# Nanobody mutations at the interface with a DUF4325 domain

The starting design is a 121-residue nanobody (VHH) modelled against a DUF4325 domain-containing protein from an unclassified Methanimicrococcus. All structures and binding outcomes here are computed, and none has been measured.

Target sequence: MIIQAKNYISTGFGSNDAKTISNLIDDLLRKEESVTIDFSGIDFYCTYFFNRGFTFRLDTMSQEEYDSKIKIIGLNKTGTAAYNLSYDNSVDYFKIPFEMRKARNEEIAELVEELIN

Starting nanobody: EVQLVESGGGLVQPGGSLRLSCAASGSISSAPDMAWYRQAPGKGRELVAGINQYGNTLYADSVKGRFTISRDNAKNTLYLQMNSLRPEDTAVYYCAFYPSVLFIGVFKAYWGQGTLVTVSS

Structure prediction before any mutation:
């Protein structure tokens, strides 16, 4: 199934559009074997958008499963660069065992709270 | 780990100008993905302008040609130059930062506390 991202989101940037596309993908994958997202018409991107909307799934999916279920077309040059960076970083990050990642993330969270308070 | 502090808001007459600043401190990359959002009374928060790590910019249609987003990487400061201000630009303006790295459940975005802009006669 192919969907046009521009019908649901205005950008490939920020948290709101990422949450919108992520929820749509989750809904479609409950019913479909795979989904293709066509980004034609969207020209503004960041790596965070793809982390939050797409590649976080590599925590629970193998690369082979992810690549078979989730396909992206229609990215411009910077969108392609942002997606590739998100994908490559996520593959590397999720190879780290969950308990090691959990401890590191809690340490960072405590530092952020100290800086805010 | 990142703190954002907005300044430069105030009361201005229609047709006037303001320049908003957002000073970022903490662990921030040299070319971060950042944006200005605004929230008018009784409305949702909307994207006003964004700047990504590649230097691309985006503007809401309602502000194109009047607002300019920029960033001074040496000062870790994001700016919004607002010209030809209109009463409908009245809102609290927020600075946002979207980290590219994975941590704290992957999805933490950072926000300033906001600065009020009032455009009124």

Residues are numbered sequentially along each chain, without an antibody numbering scheme. The binder's CDR1 rests on target Phe13 and Cys46. Its CDR2 covers the loop around target Phe44 and reaches the helix bearing Thr78, Ala81 and Ala82. CDR3 stretches from target Phe13 across a helical surface that includes Tyr48, Asn51, Tyr93 and Ile108. Each round mutates the baseline, the best design so far.

## 1. Q53E and I104V

With Q53E in CDR2 and I104V in CDR3, the binder is predicted to hold the target more loosely. Glu53 keeps the glutamine's hydrogen bond to target Thr47 but adds a negative charge. The shorter Val104 leaves target Ile108 for Tyr93 and Phe94. Either change could be responsible, and the baseline stays.

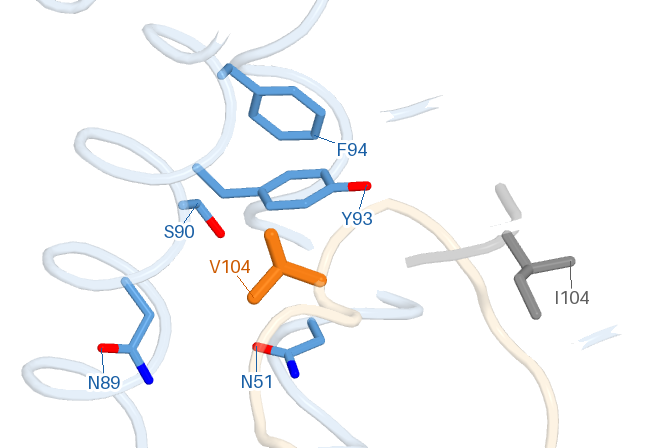
I104V near target Tyr93 and Phe94, with the old binder laid onto the new pose; the old side chain is gray, the new one orange and target residues blue. Only one of the repeated predictions is pictured each time, with dashes for its possible hydrogen bonds; the text counts only contacts that most of the models share.

## 2. Y98M and F107W

The CDR3 variant Y98M/F107W, set against the baseline, is a much weaker predicted binder. Met98 still meets target Phe13, Gly14 and Tyr48, but lacks the tyrosine's ring and its contact with Ser15. The bulkier Trp107 trades target Arg52 for Asn51, Tyr93 and Phe94. Meanwhile, binder Tyr54 loses its packing against target Ala81 and Ala82, suggesting that the disturbance spreads to CDR2.

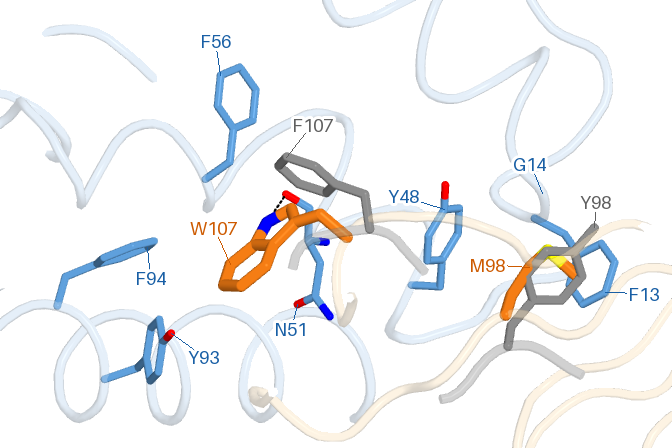
Y98M and F107W with target Phe13, Tyr48, Phe56 and Tyr93.

## 3. D33E and Y54T

Following D33E in CDR1 and Y54T in CDR2, the modelled complex shows greatly impaired binding. The longer Glu33 gives up target Phe13 and gains hydrogen bonds to Thr47 and the Tyr48 backbone. Thr54 makes no stable contact, whereas tyrosine lay against target Thr78, Ala81 and Ala82 and hydrogen-bonded to the Ala82 backbone. Binder Asn56 also loses its contacts. The CDR2 losses probably outweigh the new bonds.

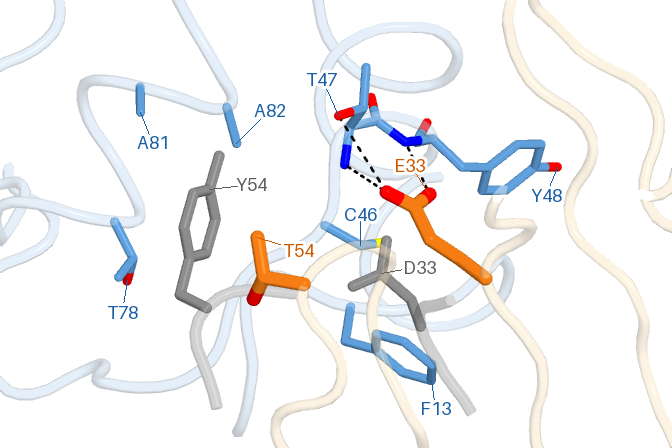
D33E and Y54T with target Thr47, Tyr48, Thr78 and Ala82.

## 4. L102A and F103I

When L102A and F103I enter CDR3, predicted binding declines. Leu102 fits against target Asn51, Ser90 and Tyr93, a surface that alanine only grazes. Ile103 preserves the phenylalanine's contact with target Ile108, so lost bulk at 102 is the likelier cause.

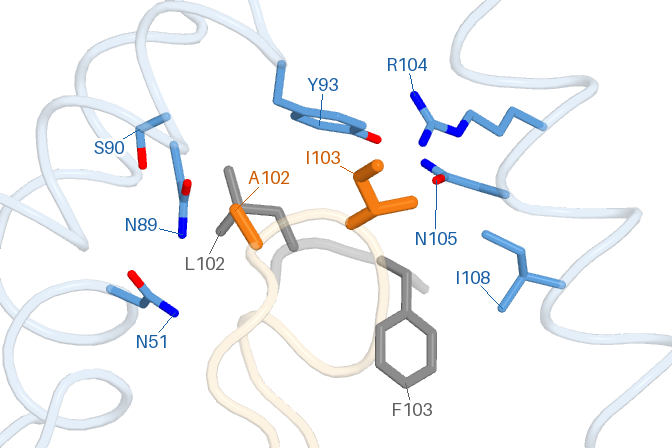
L102A and F103I with target Asn51, Ser90, Tyr93 and Ile108.

## 5. L58K and F107I

L58K in CDR2 and F107I in CDR3 amount to a predicted improvement. Like leucine, Lys58 lays its carbon chain against target Thr11 and Phe44, and its charged tip adds a salt bridge to Asp43. Ile107 loses a backbone hydrogen bond to target Tyr48 but packs against that residue and Asn51, while retaining Arg52 and Phe56. Binder Ala109 also gains contact with target Tyr48. Either mutation may contribute, and both enter the baseline.

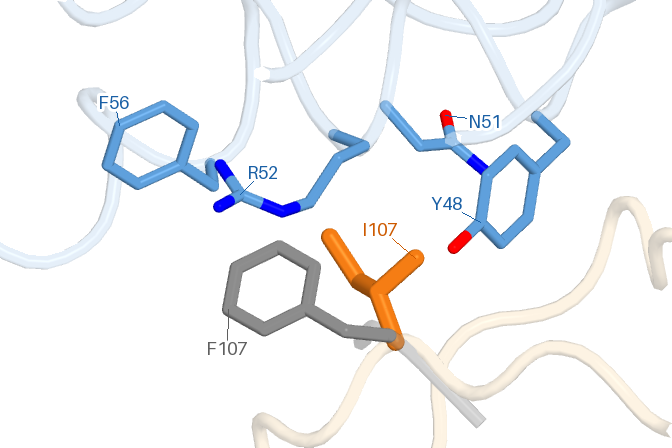
F107I with target Tyr48, Asn51, Arg52 and Phe56.

## 6. Y54E and G105V

With Y54E in CDR2 and G105V in CDR3, the binder is expected to attach more loosely. Glu54 keeps none of the tyrosine's contacts with the target's Thr78–Ala82 patch. Gly105 hardly meets the target, while valine lies against Asn51, Asn89, Ser90, Tyr93 and Phe94. The pose shifts, and binder Ser100 and Ile107 lose their packing on target Thr47 and Tyr48, respectively. The baseline is kept.

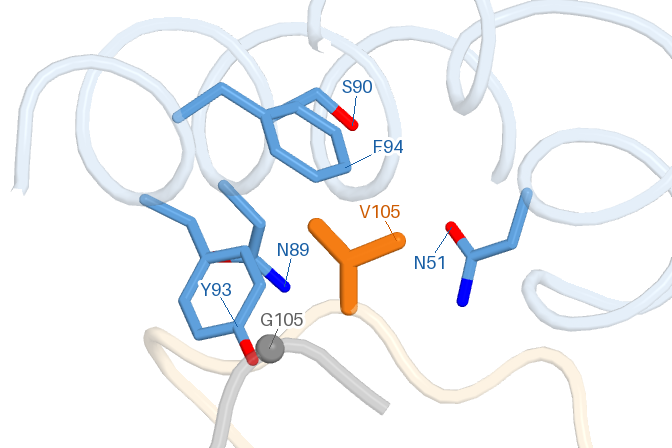
G105V with target Asn51, Ser90 and Tyr93, the old binder laid onto the new pose.

## 7. M34L and Y98V

The variant with M34L in CDR1 and Y98V in CDR3 is a far weaker predicted binder than the baseline. It has no reliable pose, so its contacts cannot be read. Met34 only brushes target Phe13, whereas Tyr98 spans Phe13, Gly14, Ser15 and Tyr48. Losing that ring is the more plausible cause, although position 34 may matter to the nanobody's fold.

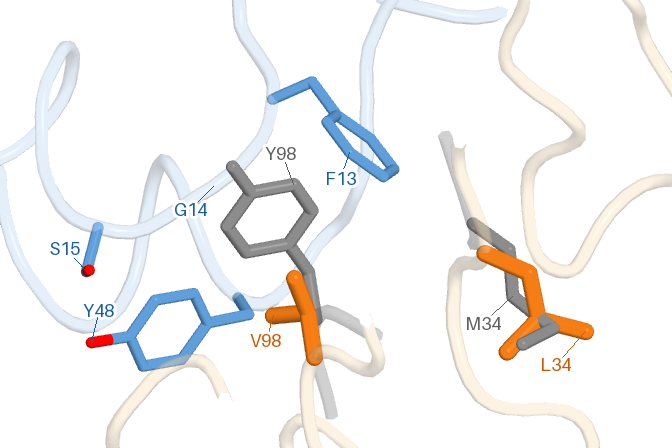
Y98V and M34L with target Phe13, Gly14, Ser15 and Tyr48.

## 8. D33V and Y54N

Following D33V in CDR1 and Y54N in CDR2, computed binding is severely impaired, and the binder cannot be placed with confidence. Valine removes a charge beside target Phe13 and Cys46. Asparagine can form hydrogen bonds, but probably lacks the reach and flat face that tyrosine offers the Thr78–Ala82 patch.

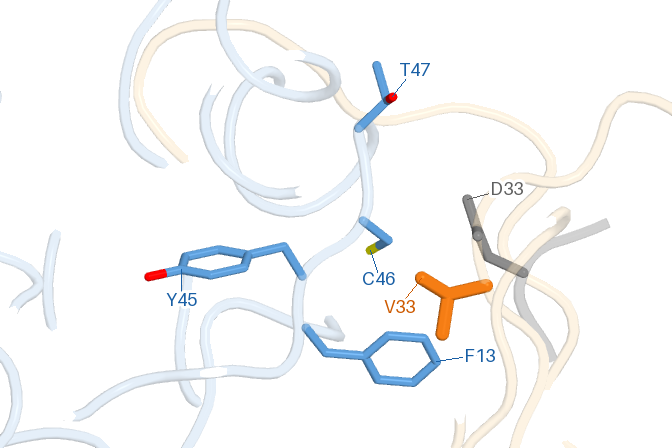
D33V with target Phe13 and Cys46, the variant laid onto the earlier design's pose.

## 9. Y54R and I104V

When Y54R in CDR2 and I104V in CDR3 are introduced, predicted binding falls sharply. Arg54 only skims target Thr78 and Ala81 and loses the bond to Ala82, suggesting that length cannot replace the ring. In this baseline, the Ile104 backbone hydrogen-bonds to target Asn105. Val104 loses that bond and makes only faint contact with Tyr93.

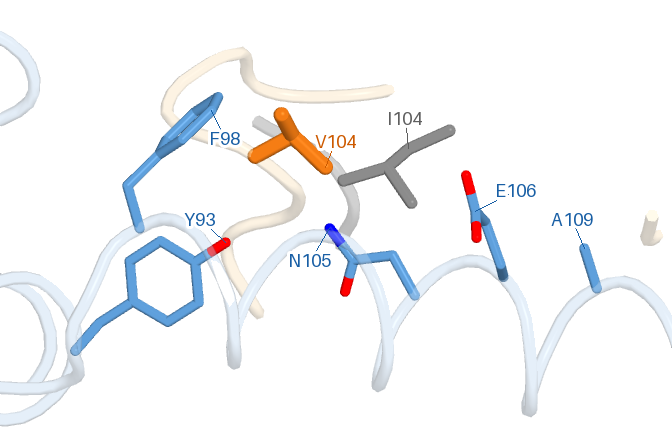
I104V with target Tyr93 and Asn105.

## 10. N52Q and Y54F

The CDR2 pair N52Q and Y54F is a large predicted setback. Gln52 retains the asparagine's packing on target Phe44 and its bond to the Tyr45 backbone. Phe54 has no lasting target contact, and the pose shifts. Phenylalanine lacks only the tyrosine's hydroxyl, which hints that the bond to target Ala82 holds the ring in place. The longer Gln52 could also displace the loop.

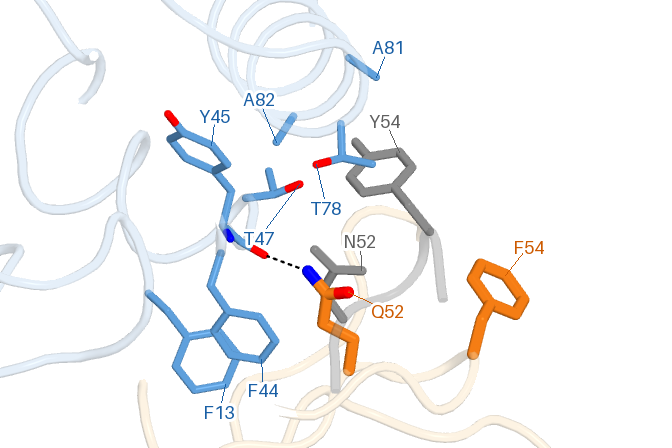
N52Q and Y54F with target Phe44, Tyr45, Thr78 and Ala82.

## 11. Y98D and S100I

With Y98D and S100I in CDR3, the binder is modelled as binding far more loosely, with no dependable pose. Aspartate puts a short, charged group where a ring lay against target Phe13 and Tyr48. Ser100 sits against target Thr47 and bonds through its backbone to Asn51, a setting that isoleucine may crowd.

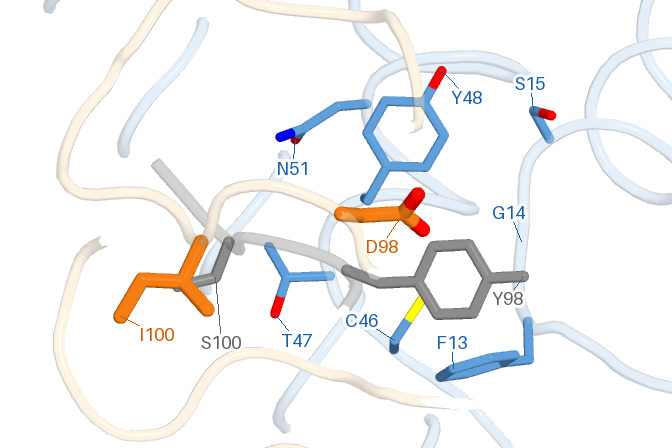
Y98D and S100I with target Phe13, Thr47, Tyr48 and Asn51.

## 12. Y98G and S100G

The CDR3 variant Y98G/S100G is also a much weaker predicted binder than the baseline, and its placement is uncertain. Glycines remove the side chains that met target Phe13, Tyr48 and Thr47, and probably make the loop more flexible. Because Tyr98 is again replaced, the separate importance of Ser100 remains unknown.

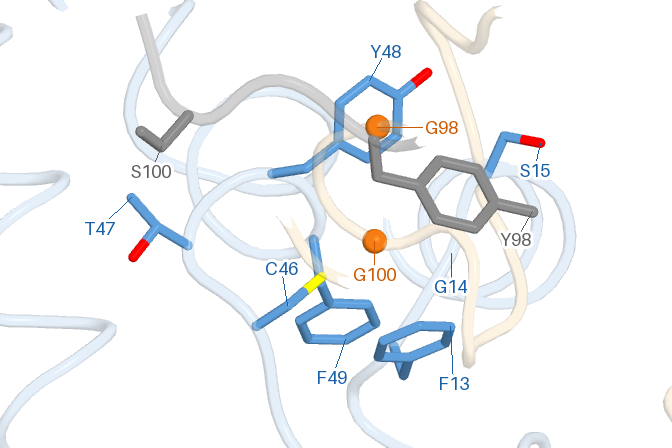
Y98G and S100G with target Phe13, Thr47 and Tyr48, the variant laid onto the earlier design's pose.

## 13. Y98N and G105H

Following Y98N and G105H in CDR3, the complex shows greatly impaired predicted binding. Asn98 keeps target Tyr48 but loses Phe13, Gly14 and Ser15. His105 adds packing against target Tyr93 and Phe94, yet the pose shifts and binder Ile107 and Ala109 leave Tyr48. As in round 6, a side chain at 105 gains local contacts while others are lost.

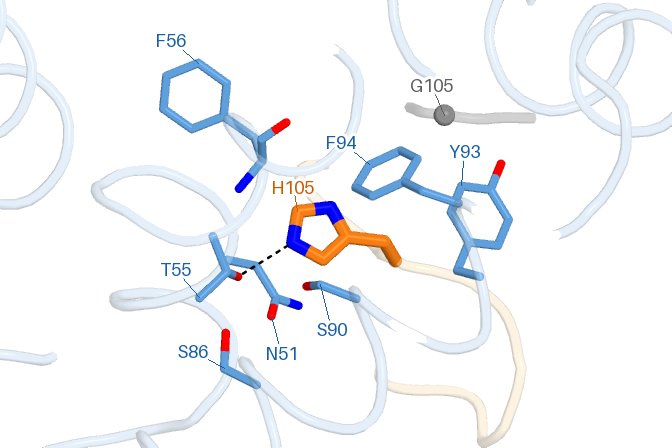
G105H with target Tyr93 and Phe94, the old binder laid onto the new pose.

## 14. N52H and L102F

When N52H in CDR2 and L102F in CDR3 are introduced, expected binding declines steeply. His52 loses the bond to the target's Tyr45 backbone and scarcely meets Phe44. Phe102 contacts target Asn51 and Ser90, as leucine does in the baseline. The pose shifts, and binder Tyr54 loses target Thr78, Ala81 and its bond to Ala82. A ring at 52 may unseat CDR2.

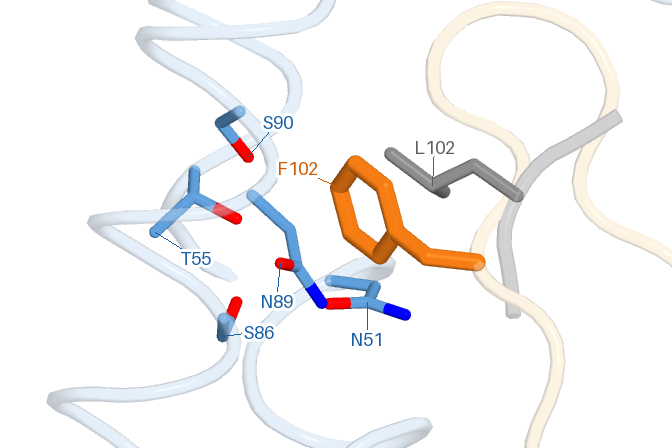
L102F with target Asn51 and Ser90.

## 15. Y54R and I104P

Y54R in CDR2 with I104P in CDR3 is a major predicted setback. Of the tyrosine's target partners, Arg54 keeps only Thr78. Pro104, which constrains the backbone, loses the bond to target Asn105 and settles against Asn89, Ser90 and Tyr93. In the shifted pose, binder Ile107 and Ala109 leave target Tyr48. Round 9 shares Y54R and fares similarly, so proline's own effect is unclear.

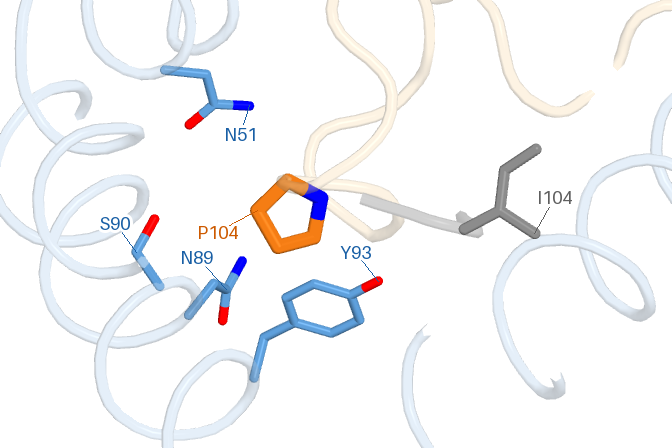
I104P with target Asn89, Ser90 and Tyr93, the old binder laid onto the new pose.

## 16. I104T and A109E

With I104T and A109E in CDR3, the binder is predicted to hold the target more tightly. Thr104 exchanges the backbone bond to target Asn105 for one to Tyr93 and packs against Ile108. Glu109 keeps the alanine's contact with target Tyr48 and reaches far enough to hydrogen-bond to Ser15. Both changes plausibly help, though neither is tested alone, and both are carried forward.

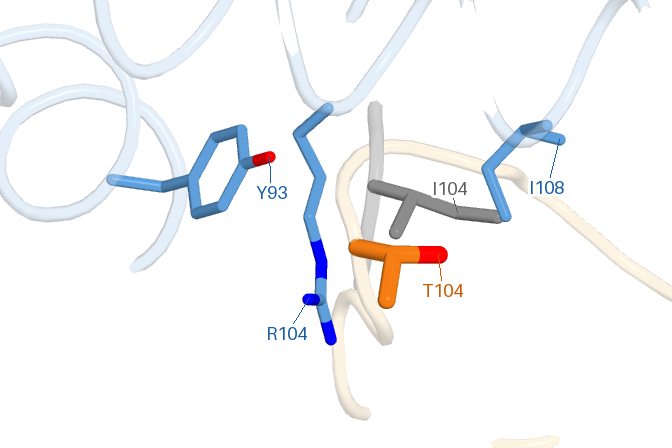
I104T with target Tyr93, Arg104 and Ile108, the old binder laid onto the new pose.

## The best design

The best design carries L58K, I104T, F107I and A109E. It is predicted to bind far better than the start, and its interface is modelled with confidence.

Final nanobody: EVQLVESGGGLVQPGGSLRLSCAASGSISSAPDMAWYRQAPGKGRELVAGINQYGNTKYADSVKGRFTISRDNAKNTLYLQMNSLRPEDTAVYYCAFYPSVLFTGVIKEYWGQGTLVTVSS

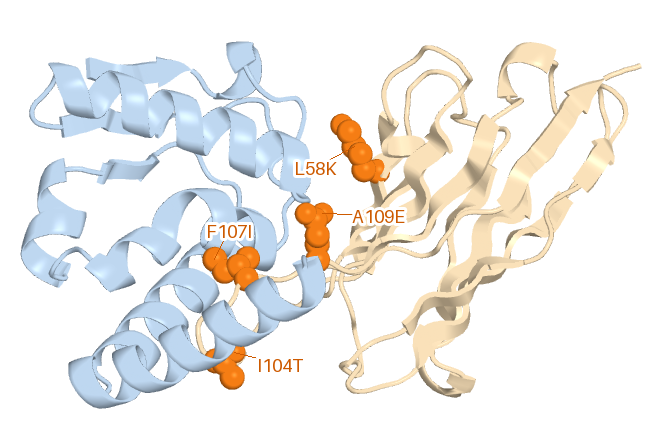
The whole final complex, with the target pale blue, the binder pale orange and side chains that differ from the start as orange spheres.

## What the predictions favor

Mutations come in pairs throughout, so preferences at single positions are inferences. The clearest is for two binder tyrosines: Tyr54, which covers the target's Thr78–Ala82 patch and bonds to its backbone, and Tyr98, which spans target Phe13 to Ser15 and Tyr48. Every variant replacing either has weaker predicted binding.

Around these, the predictions favor a compact amide at binder position 52 for the target's Tyr45 backbone, and lysine at 58 to pack on Phe44 and pair with Asp43. In CDR3 they favor leucine at 102 against target Asn51 and Ser90, threonine at 104 near Tyr93 and Ile108, a branched aliphatic residue at 107 against Tyr48, and glutamate at 109 reaching Ser15. Binder Asp33, Ser100 and Gly105 are reasonable to keep, although every change to them coincides with the loss of a tyrosine.

The main things to avoid are replacing either tyrosine, even with phenylalanine at 54, and adding bulk that gains local contacts while pulling the binder away from target Tyr48 or the Thr78–Ala82 patch.